Client: How does a small binder grip a surface where acidic side chains lie among exposed hydrophobic ones? My target is a DUF2958 domain-containing protein from Alphaproteobacteria.

Target: MKLLTKAQYDRLIANGLKQGPVRGTPDEIDFEPVVKLFNPAGLGTWLLTELDPECPDIAFGLCDLGYPELGSVSISELESVRGPLGLGIERDLQWTAKKTLMAYAREASTAGRIVS

Starting minibinder: RPFLSRDESKEFFLEFRSILKKHGVEMGRNGLALMASLQQPSIKNYEDIYEAIEKIFGDSLSEEAKEEIIKFKLEFQERNQ

This is the structural model for those sequences.
């Protein structure tokens, strides 16, 4: 099952293109997450802001597998997950970002989990 | 700060995945676990990374795969110092 719509994919790539020249500098951009992915059968919440335009399998965002942290995740690995009853990772269809990625990360650090 | 930068973590993961594929080992949810581990503050050096790999994949790895992973880690460490 494809986890990203074309629109989400294009936005994530566009963000990655903007971030590339400034990544690792004080000018890094704090994007709002484009998409929320989650595991309906257990741990796993991902708020994604970027895809790497040179390697679009690799996304960046706030990742919570029991300990929330900023980092990268492979889209193909997410699409491969199957849990009990054959359930995989799902896109949250009703979710839109209310704040920037770093705002979610600060809140998650305090709460011990992504609050979305 | 994570021990590996965003770019270093990506490069490490992709090369590591290539090694596992060569040896017939699928990543799946273990790949998610590794990527998450590389970003954790408990990872402070390359030996911590190897320990995470052993914890996550050890039962799936042949001795040949383990030897290649050790060699890769050392080569990666040298080229990124």
């Amino acid at each position: 099952m494809k986890l990203l719509t074309k629109a989400q994919y294009d936005r994530l790539i566009a963000n990655g293109l903007k971030q590339g020249p400034v990544r690792g500098t004080p000018d890094e951009i704090d994007f709002e997450p484009v998409v929320k992915l989650f595991n309906p059968a257990g741990l796993g919440t991902w708020l994604l802001t970027e895809l790497d335009p040179e390697c679009p399998d690799i996304a960046f965002g706030l990742c919570d597998l029991g300990y929330p942290e900023l980092g990268s995740v492979s889209i193909s690995e997410l699409e491969s997950v199957r849990g009990p009853l054959g359930l995989g990772i799902e896109r949250d269809l009703q979710w839109t970002a209310k704040k920037t990625l770093m705002a979610y990360a600060r809140e998650a650090s305090t709460a011990g989990r992504i609050v979305s | 700060r994570p021990f590996l930068s965003r770019d270093e973590s990506k490069e490490f993961f992709l090369e590591f995945r290539s090694i596992l594929k060569k040896h017939g080992v699928e990543m799946g949810r273990n790949g998610l676990a590794l990527m998450a581990s590389l970003q954790q503050p408990s990872i402070k050096n390359y030996e911590d990374i190897y320990e995470a790999i052993e914890k996550i994949f050890g039962d799936s790895l042949s001795e040949e795969a383990k030897e290649e992973i050790i060699k890769f880690k050392l080569e990666f460490q040298e080229r990124n110092q």

Consultant: It has to pair charges while covering nonpolar surface. At the outset, the binder's R6, K10 and R17, on helix 1, meet target carboxylates, while L32 and M35 pack from helix 2. All structures and outcomes here are computed predictions, not measurements.

Client: True or false: R17K would outperform the parent, meaning the best design so far.

Consultant: False, it is predicted to underperform. The binder's R17 forms salt bridges with target D57 and E77 and hydrogen-bonds to S76. Lysine may support that network less well in this background, but the variant has no reliable pose to inspect.

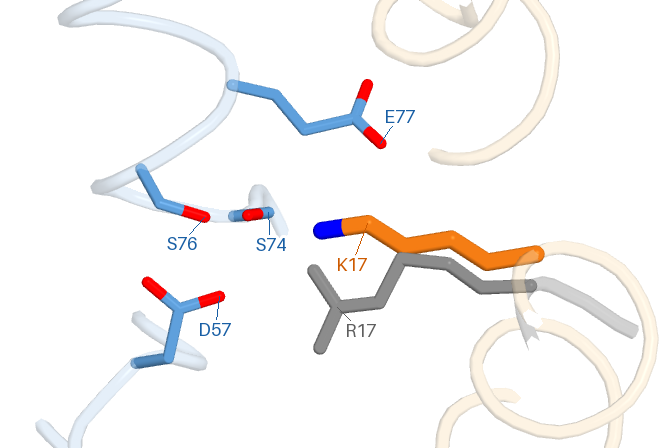
R17K near target D57, S76 and E77, with the old side chain gray, the new one orange and target residues blue. Each close-up shows one of several predicted models, with close polar atoms joined by dashes; the text follows the consensus of the predictions, so the two can differ.

Client: Would ordering M27V, G28M and P41F together give me a better binder?

Consultant: No, an equivalent one is expected. All sit in binder loops. V27 keeps the packing against target E77, M28 loses glycine's backbone hydrogen bond to it, and F41 gives up marginal contacts. The parent stays.

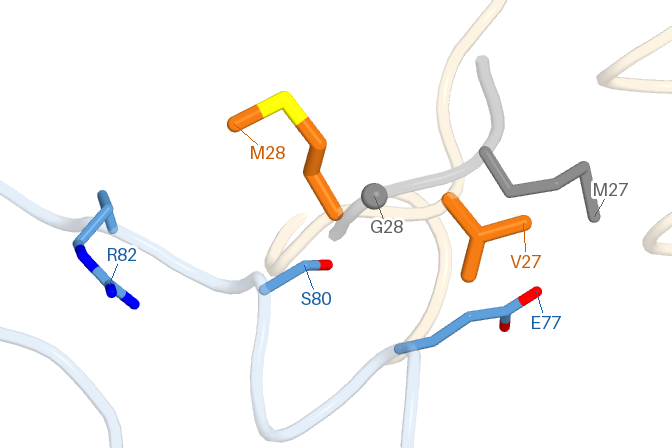
M27V and G28M near target E77, S80 and R82.

Client: Rate Y50R as positive, negative or null for affinity.

Consultant: Strongly positive in the prediction, so this becomes the parent. Neither residue at this helix 3 position makes a stable target contact. Elsewhere, binder F3 gains packing against target E69, L70 and A105, and binder R6 loses a like-charge encounter with target R23, though some favorable contacts also go. The effect is presumably indirect.

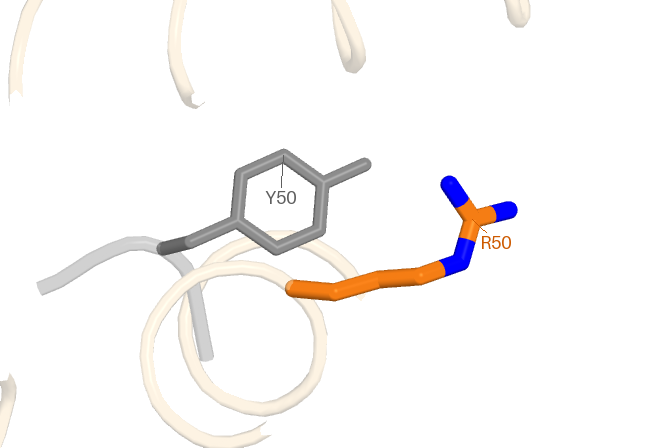
Y50R, with the old binder laid onto the new pose and no target residue close enough to draw.

Client: Should I prioritize Q40R?

Consultant: No, predicted binding falls. This binder loop residue still rests against target Y67 and adds a hydrogen bond to the G66 backbone, so the contacts don't explain the decline.

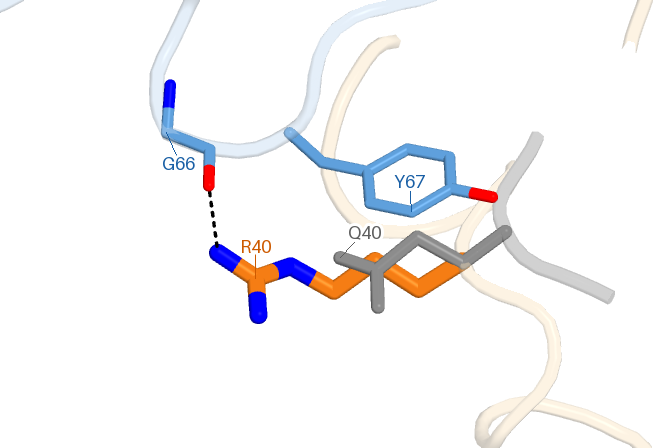
Q40R beside target G66 and Y67.

Client: Is the variant with L4K, K10I and A33L worse than the parent?

Consultant: Yes, it is modelled as far worse, with no dependable placement. Isoleucine cannot keep binder K10's salt bridge to target D52, while binder L4 and A33 only graze the target in the parent. Losing the bridge may matter, but this round cannot separate the swaps.

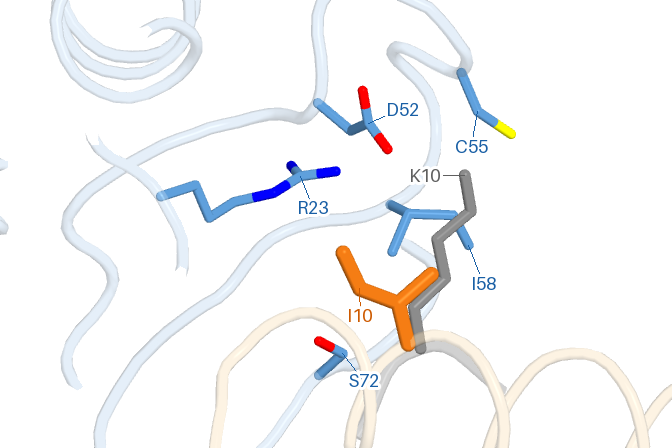
K10I near target D52, I58 and S72.

Client: How should K10Q, F13S and Q40F together rank against the parent?

Consultant: Far below it in predicted binding, and the pose is uncertain. The swaps remove the charge facing target D52, shrink the side chain covering target I58 and S72 through S74, and put a ring beside target Y67. Any could contribute.

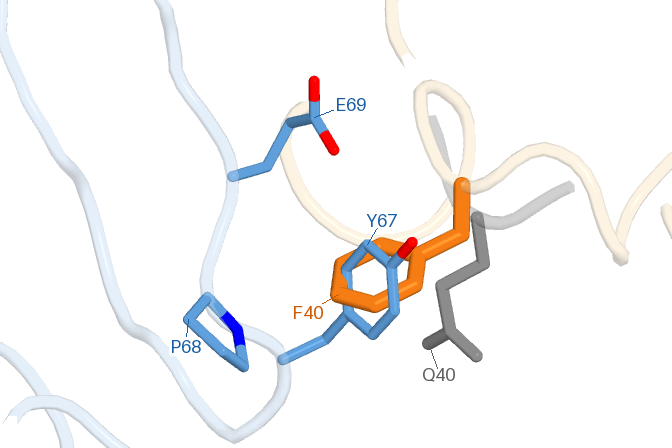
Q40F near target Y67, P68 and E69, with the variant laid onto the earlier design's pose.

Client: True or false: D7Y, S9T and A36L together would beat the parent.

Consultant: False, they are predicted to do much worse, without a convincing pose. In the parent, binder D7 pairs with target R23, S9 hydrogen-bonds to target S72, and A36 lies against target L65. Lost charge or added bulk could be responsible.

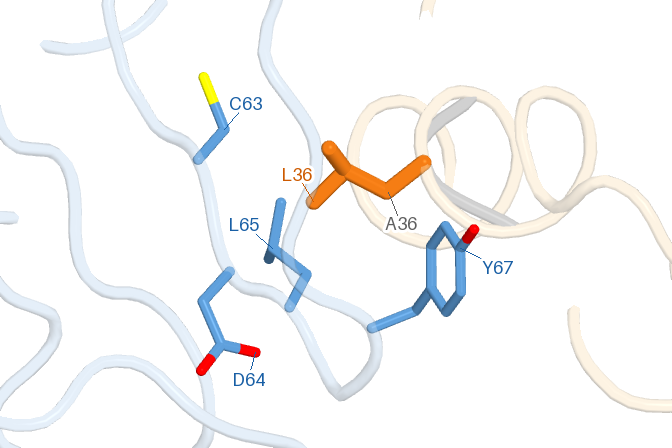
A36L near target D64, L65 and Y67, with the variant laid onto the earlier design's pose.

Client: Would ordering R6H give me a better binder?

Consultant: No, a worse one is expected. Binder R6 lies along target Q19, R23 and F60 and bridges to E28 and E50. Histidine keeps some packing and hydrogen-bonds to E50, but loses both salt bridges, probably because it is shorter and mostly neutral.

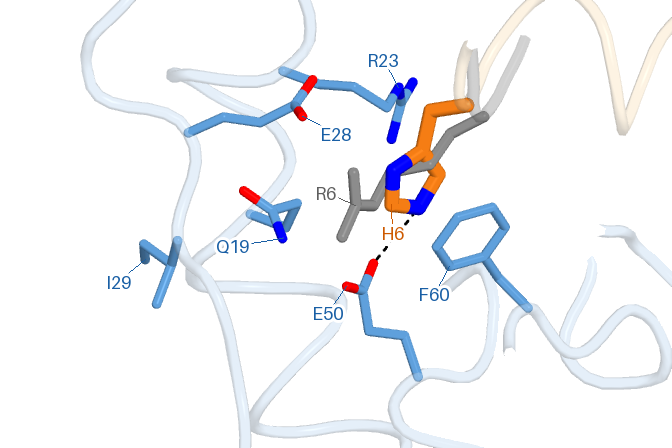
R6H among target R23, E28, E50 and F60.

Client: Rate R17K, R29M and Q40R together for affinity.

Consultant: Positive, by prediction, and all three carry forward. Binder K17 keeps the bridge to target E77, and R40 stays against target Y67. On helix 2, M29 retains target V81 but lets go of G83 and P84. R17K and Q40R each lose alone, which suggests R29M or the combination helps, but R29M is never tested separately.

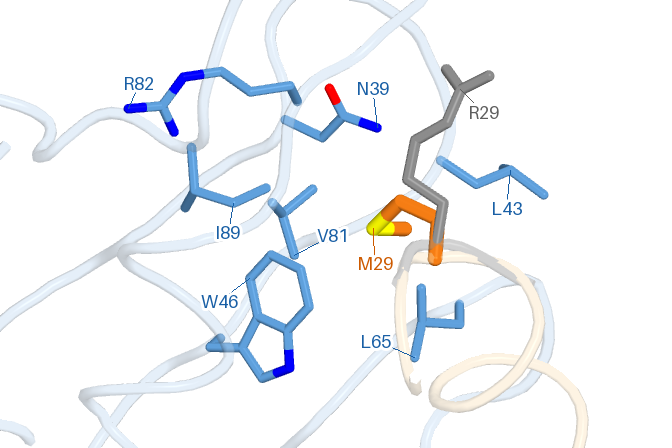
R29M near target L43, W46 and V81.

Client: Should I prioritize R40Y?

Consultant: No, computed binding drops. Both side chains lean on target Y67, so the contacts offer no clear reason.

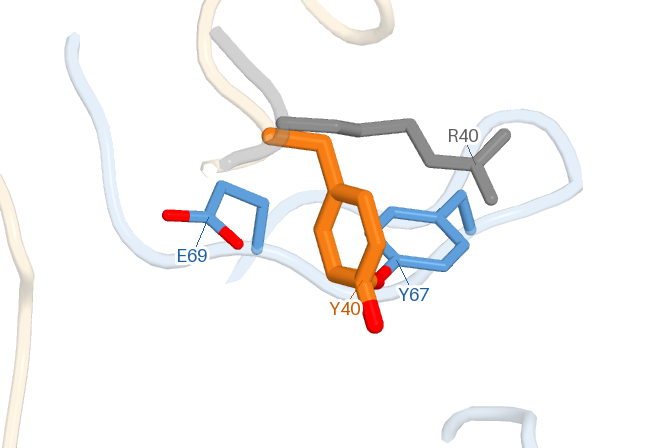
R40Y beside target Y67 and E69.

Client: Is K10L worse at binding than the parent?

Consultant: Yes, it is predicted to be worse. Leucine preserves the packing against target I58 but gives up the salt bridge to D52, which seems to matter in this parent.

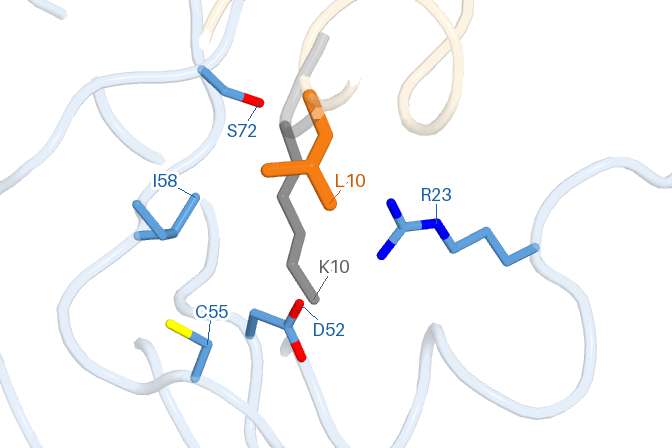
K10L near target R23, D52 and I58.

Client: How should F13V rank?

Consultant: Above the parent in modelled binding, so it takes over. On helix 1, the binder's phenylalanine touches target I58, V73, S74 and E77, whereas valine touches S72 and V73. Binder K17 gains a bridge to target D57, and L32 gains packing against target L78. The smaller side chain may let its neighbors settle closer.

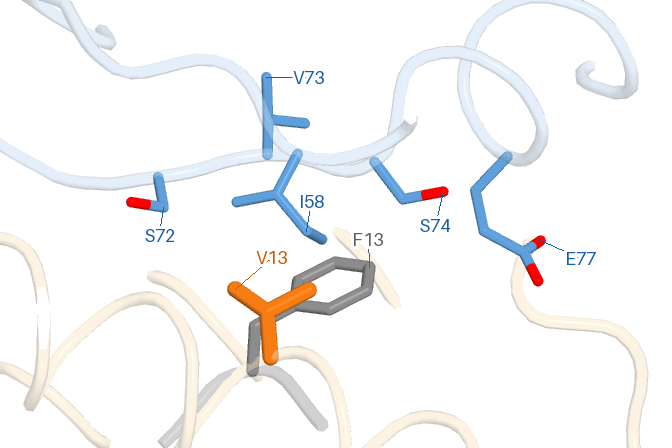
F13V near target I58, S72, V73 and S74.

Client: True or false: K10L would outperform this new parent.

Consultant: False, the two are predicted to tie, and K10 stays. Leucine again loses the salt bridge, but now packs against target D52 as well as I58. The value of that charge apparently depends on the surrounding fit.

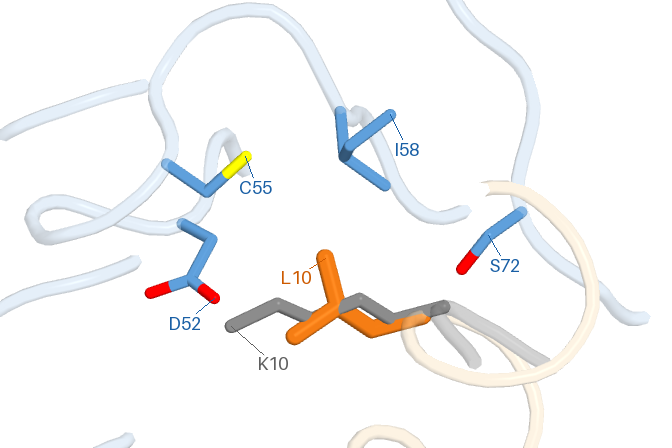
K10L near target D52, C55 and I58.

Client: Would ordering R6P, L14V and M27E together improve the binder?

Consultant: No, a far worse one is expected. Binder P6 loses the bridges to target E28 and E50, and V14 loses target C55. E27 adds a hydrogen bond to target S80 but puts an acid beside target E77, whose bridge to binder K17 disappears. No single swap can be blamed.

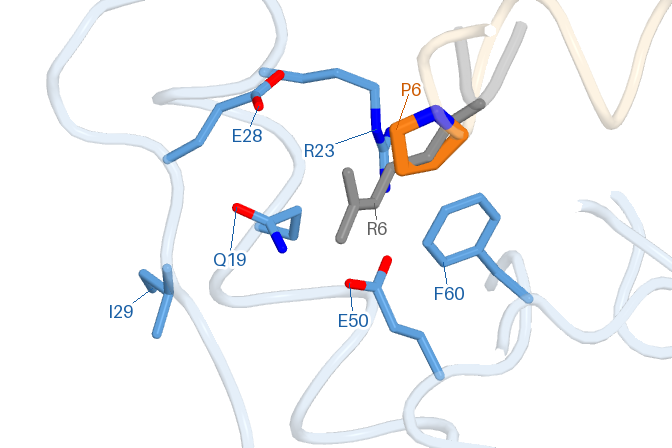
R6P among target R23, E28, E50 and F60.

Client: Rate R6L, A36F and R40M together.

Consultant: Strongly negative for predicted affinity, with no trustworthy pose. Leucine cannot replace binder R6's salt bridges, phenylalanine might crowd target L65, and methionine changes the partner of target Y67. Their separate effects are unknown.

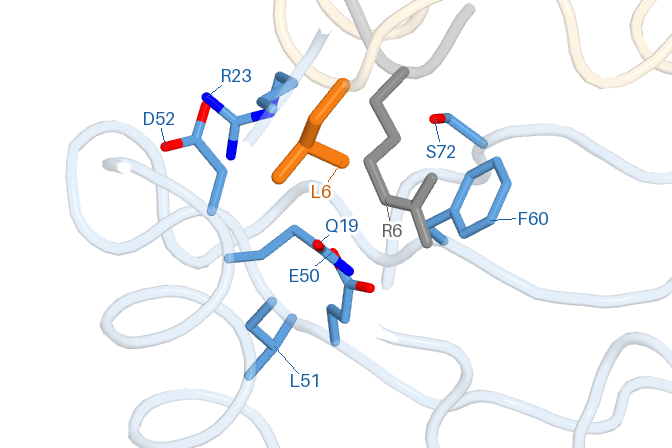
R6L near target Q19, R23, E50 and F60.

Client: Should I prioritize M35A?

Consultant: There is no particular reason to, as predicted binding is about unchanged. In this parent, binder M35 only brushes target S72, so alanine probably has little to lose. The parent stays.

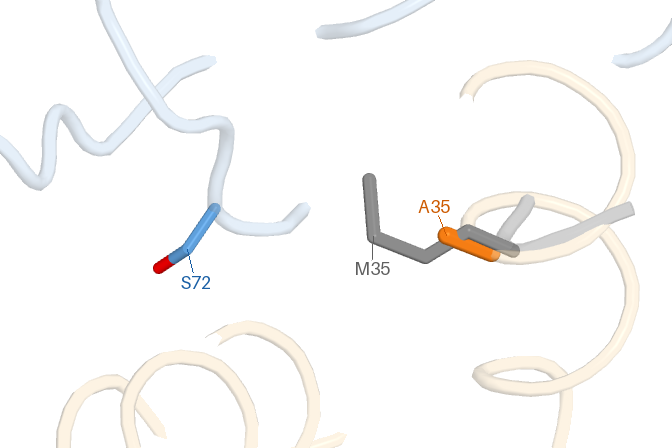
M35A beside target S72.

Client: Which design is best overall?

Consultant: The one carrying F13V, R17K, R29M, Q40R and Y50R. It is predicted to bind far better than the start, with a confidently modelled interface.

Final design: RPFLSRDESKEFVLEFKSILKKHGVEMGMNGLALMASLQRPSIKNYEDIREAIEKIFGDSLSEEAKEEIIKFKLEFQERNQ

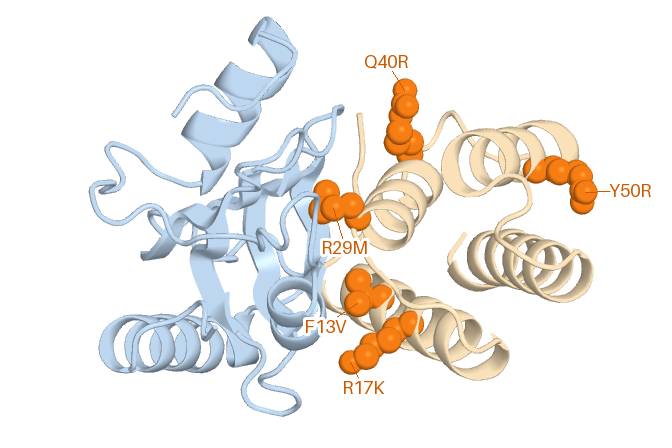
The final complex, with the target pale blue, the binder pale orange and side chains that differ from the start as orange spheres.

Client: What does this target want from a binder?

Consultant: The predictions favor a helix 1 with matching charges: arginine at binder position 6 for target E28 and E50, aspartate at 7 for target R23, and a basic residue at 17 for target D57 and E77. Between them, binder S9 hydrogen-bonds to target S72, valine beats phenylalanine at 13, and L14 covers target C55 and I58. Lysine at 10 pairs with target D52, although leucine matches it once V13 is present. The evidence for binder D7, S9 and L14 comes only from contacts and combined swaps.

Beyond that helix, binder F3, M27, M29, L32 and R40 supply packing against target L70, E77, V81, L78 and Y67, respectively. The predictions also favor keeping binder R50, despite its lack of steady contact. They disfavor histidine at 6, tyrosine at 40, and the combinations that strip charge from helix 1 while enlarging the alanines facing target L65.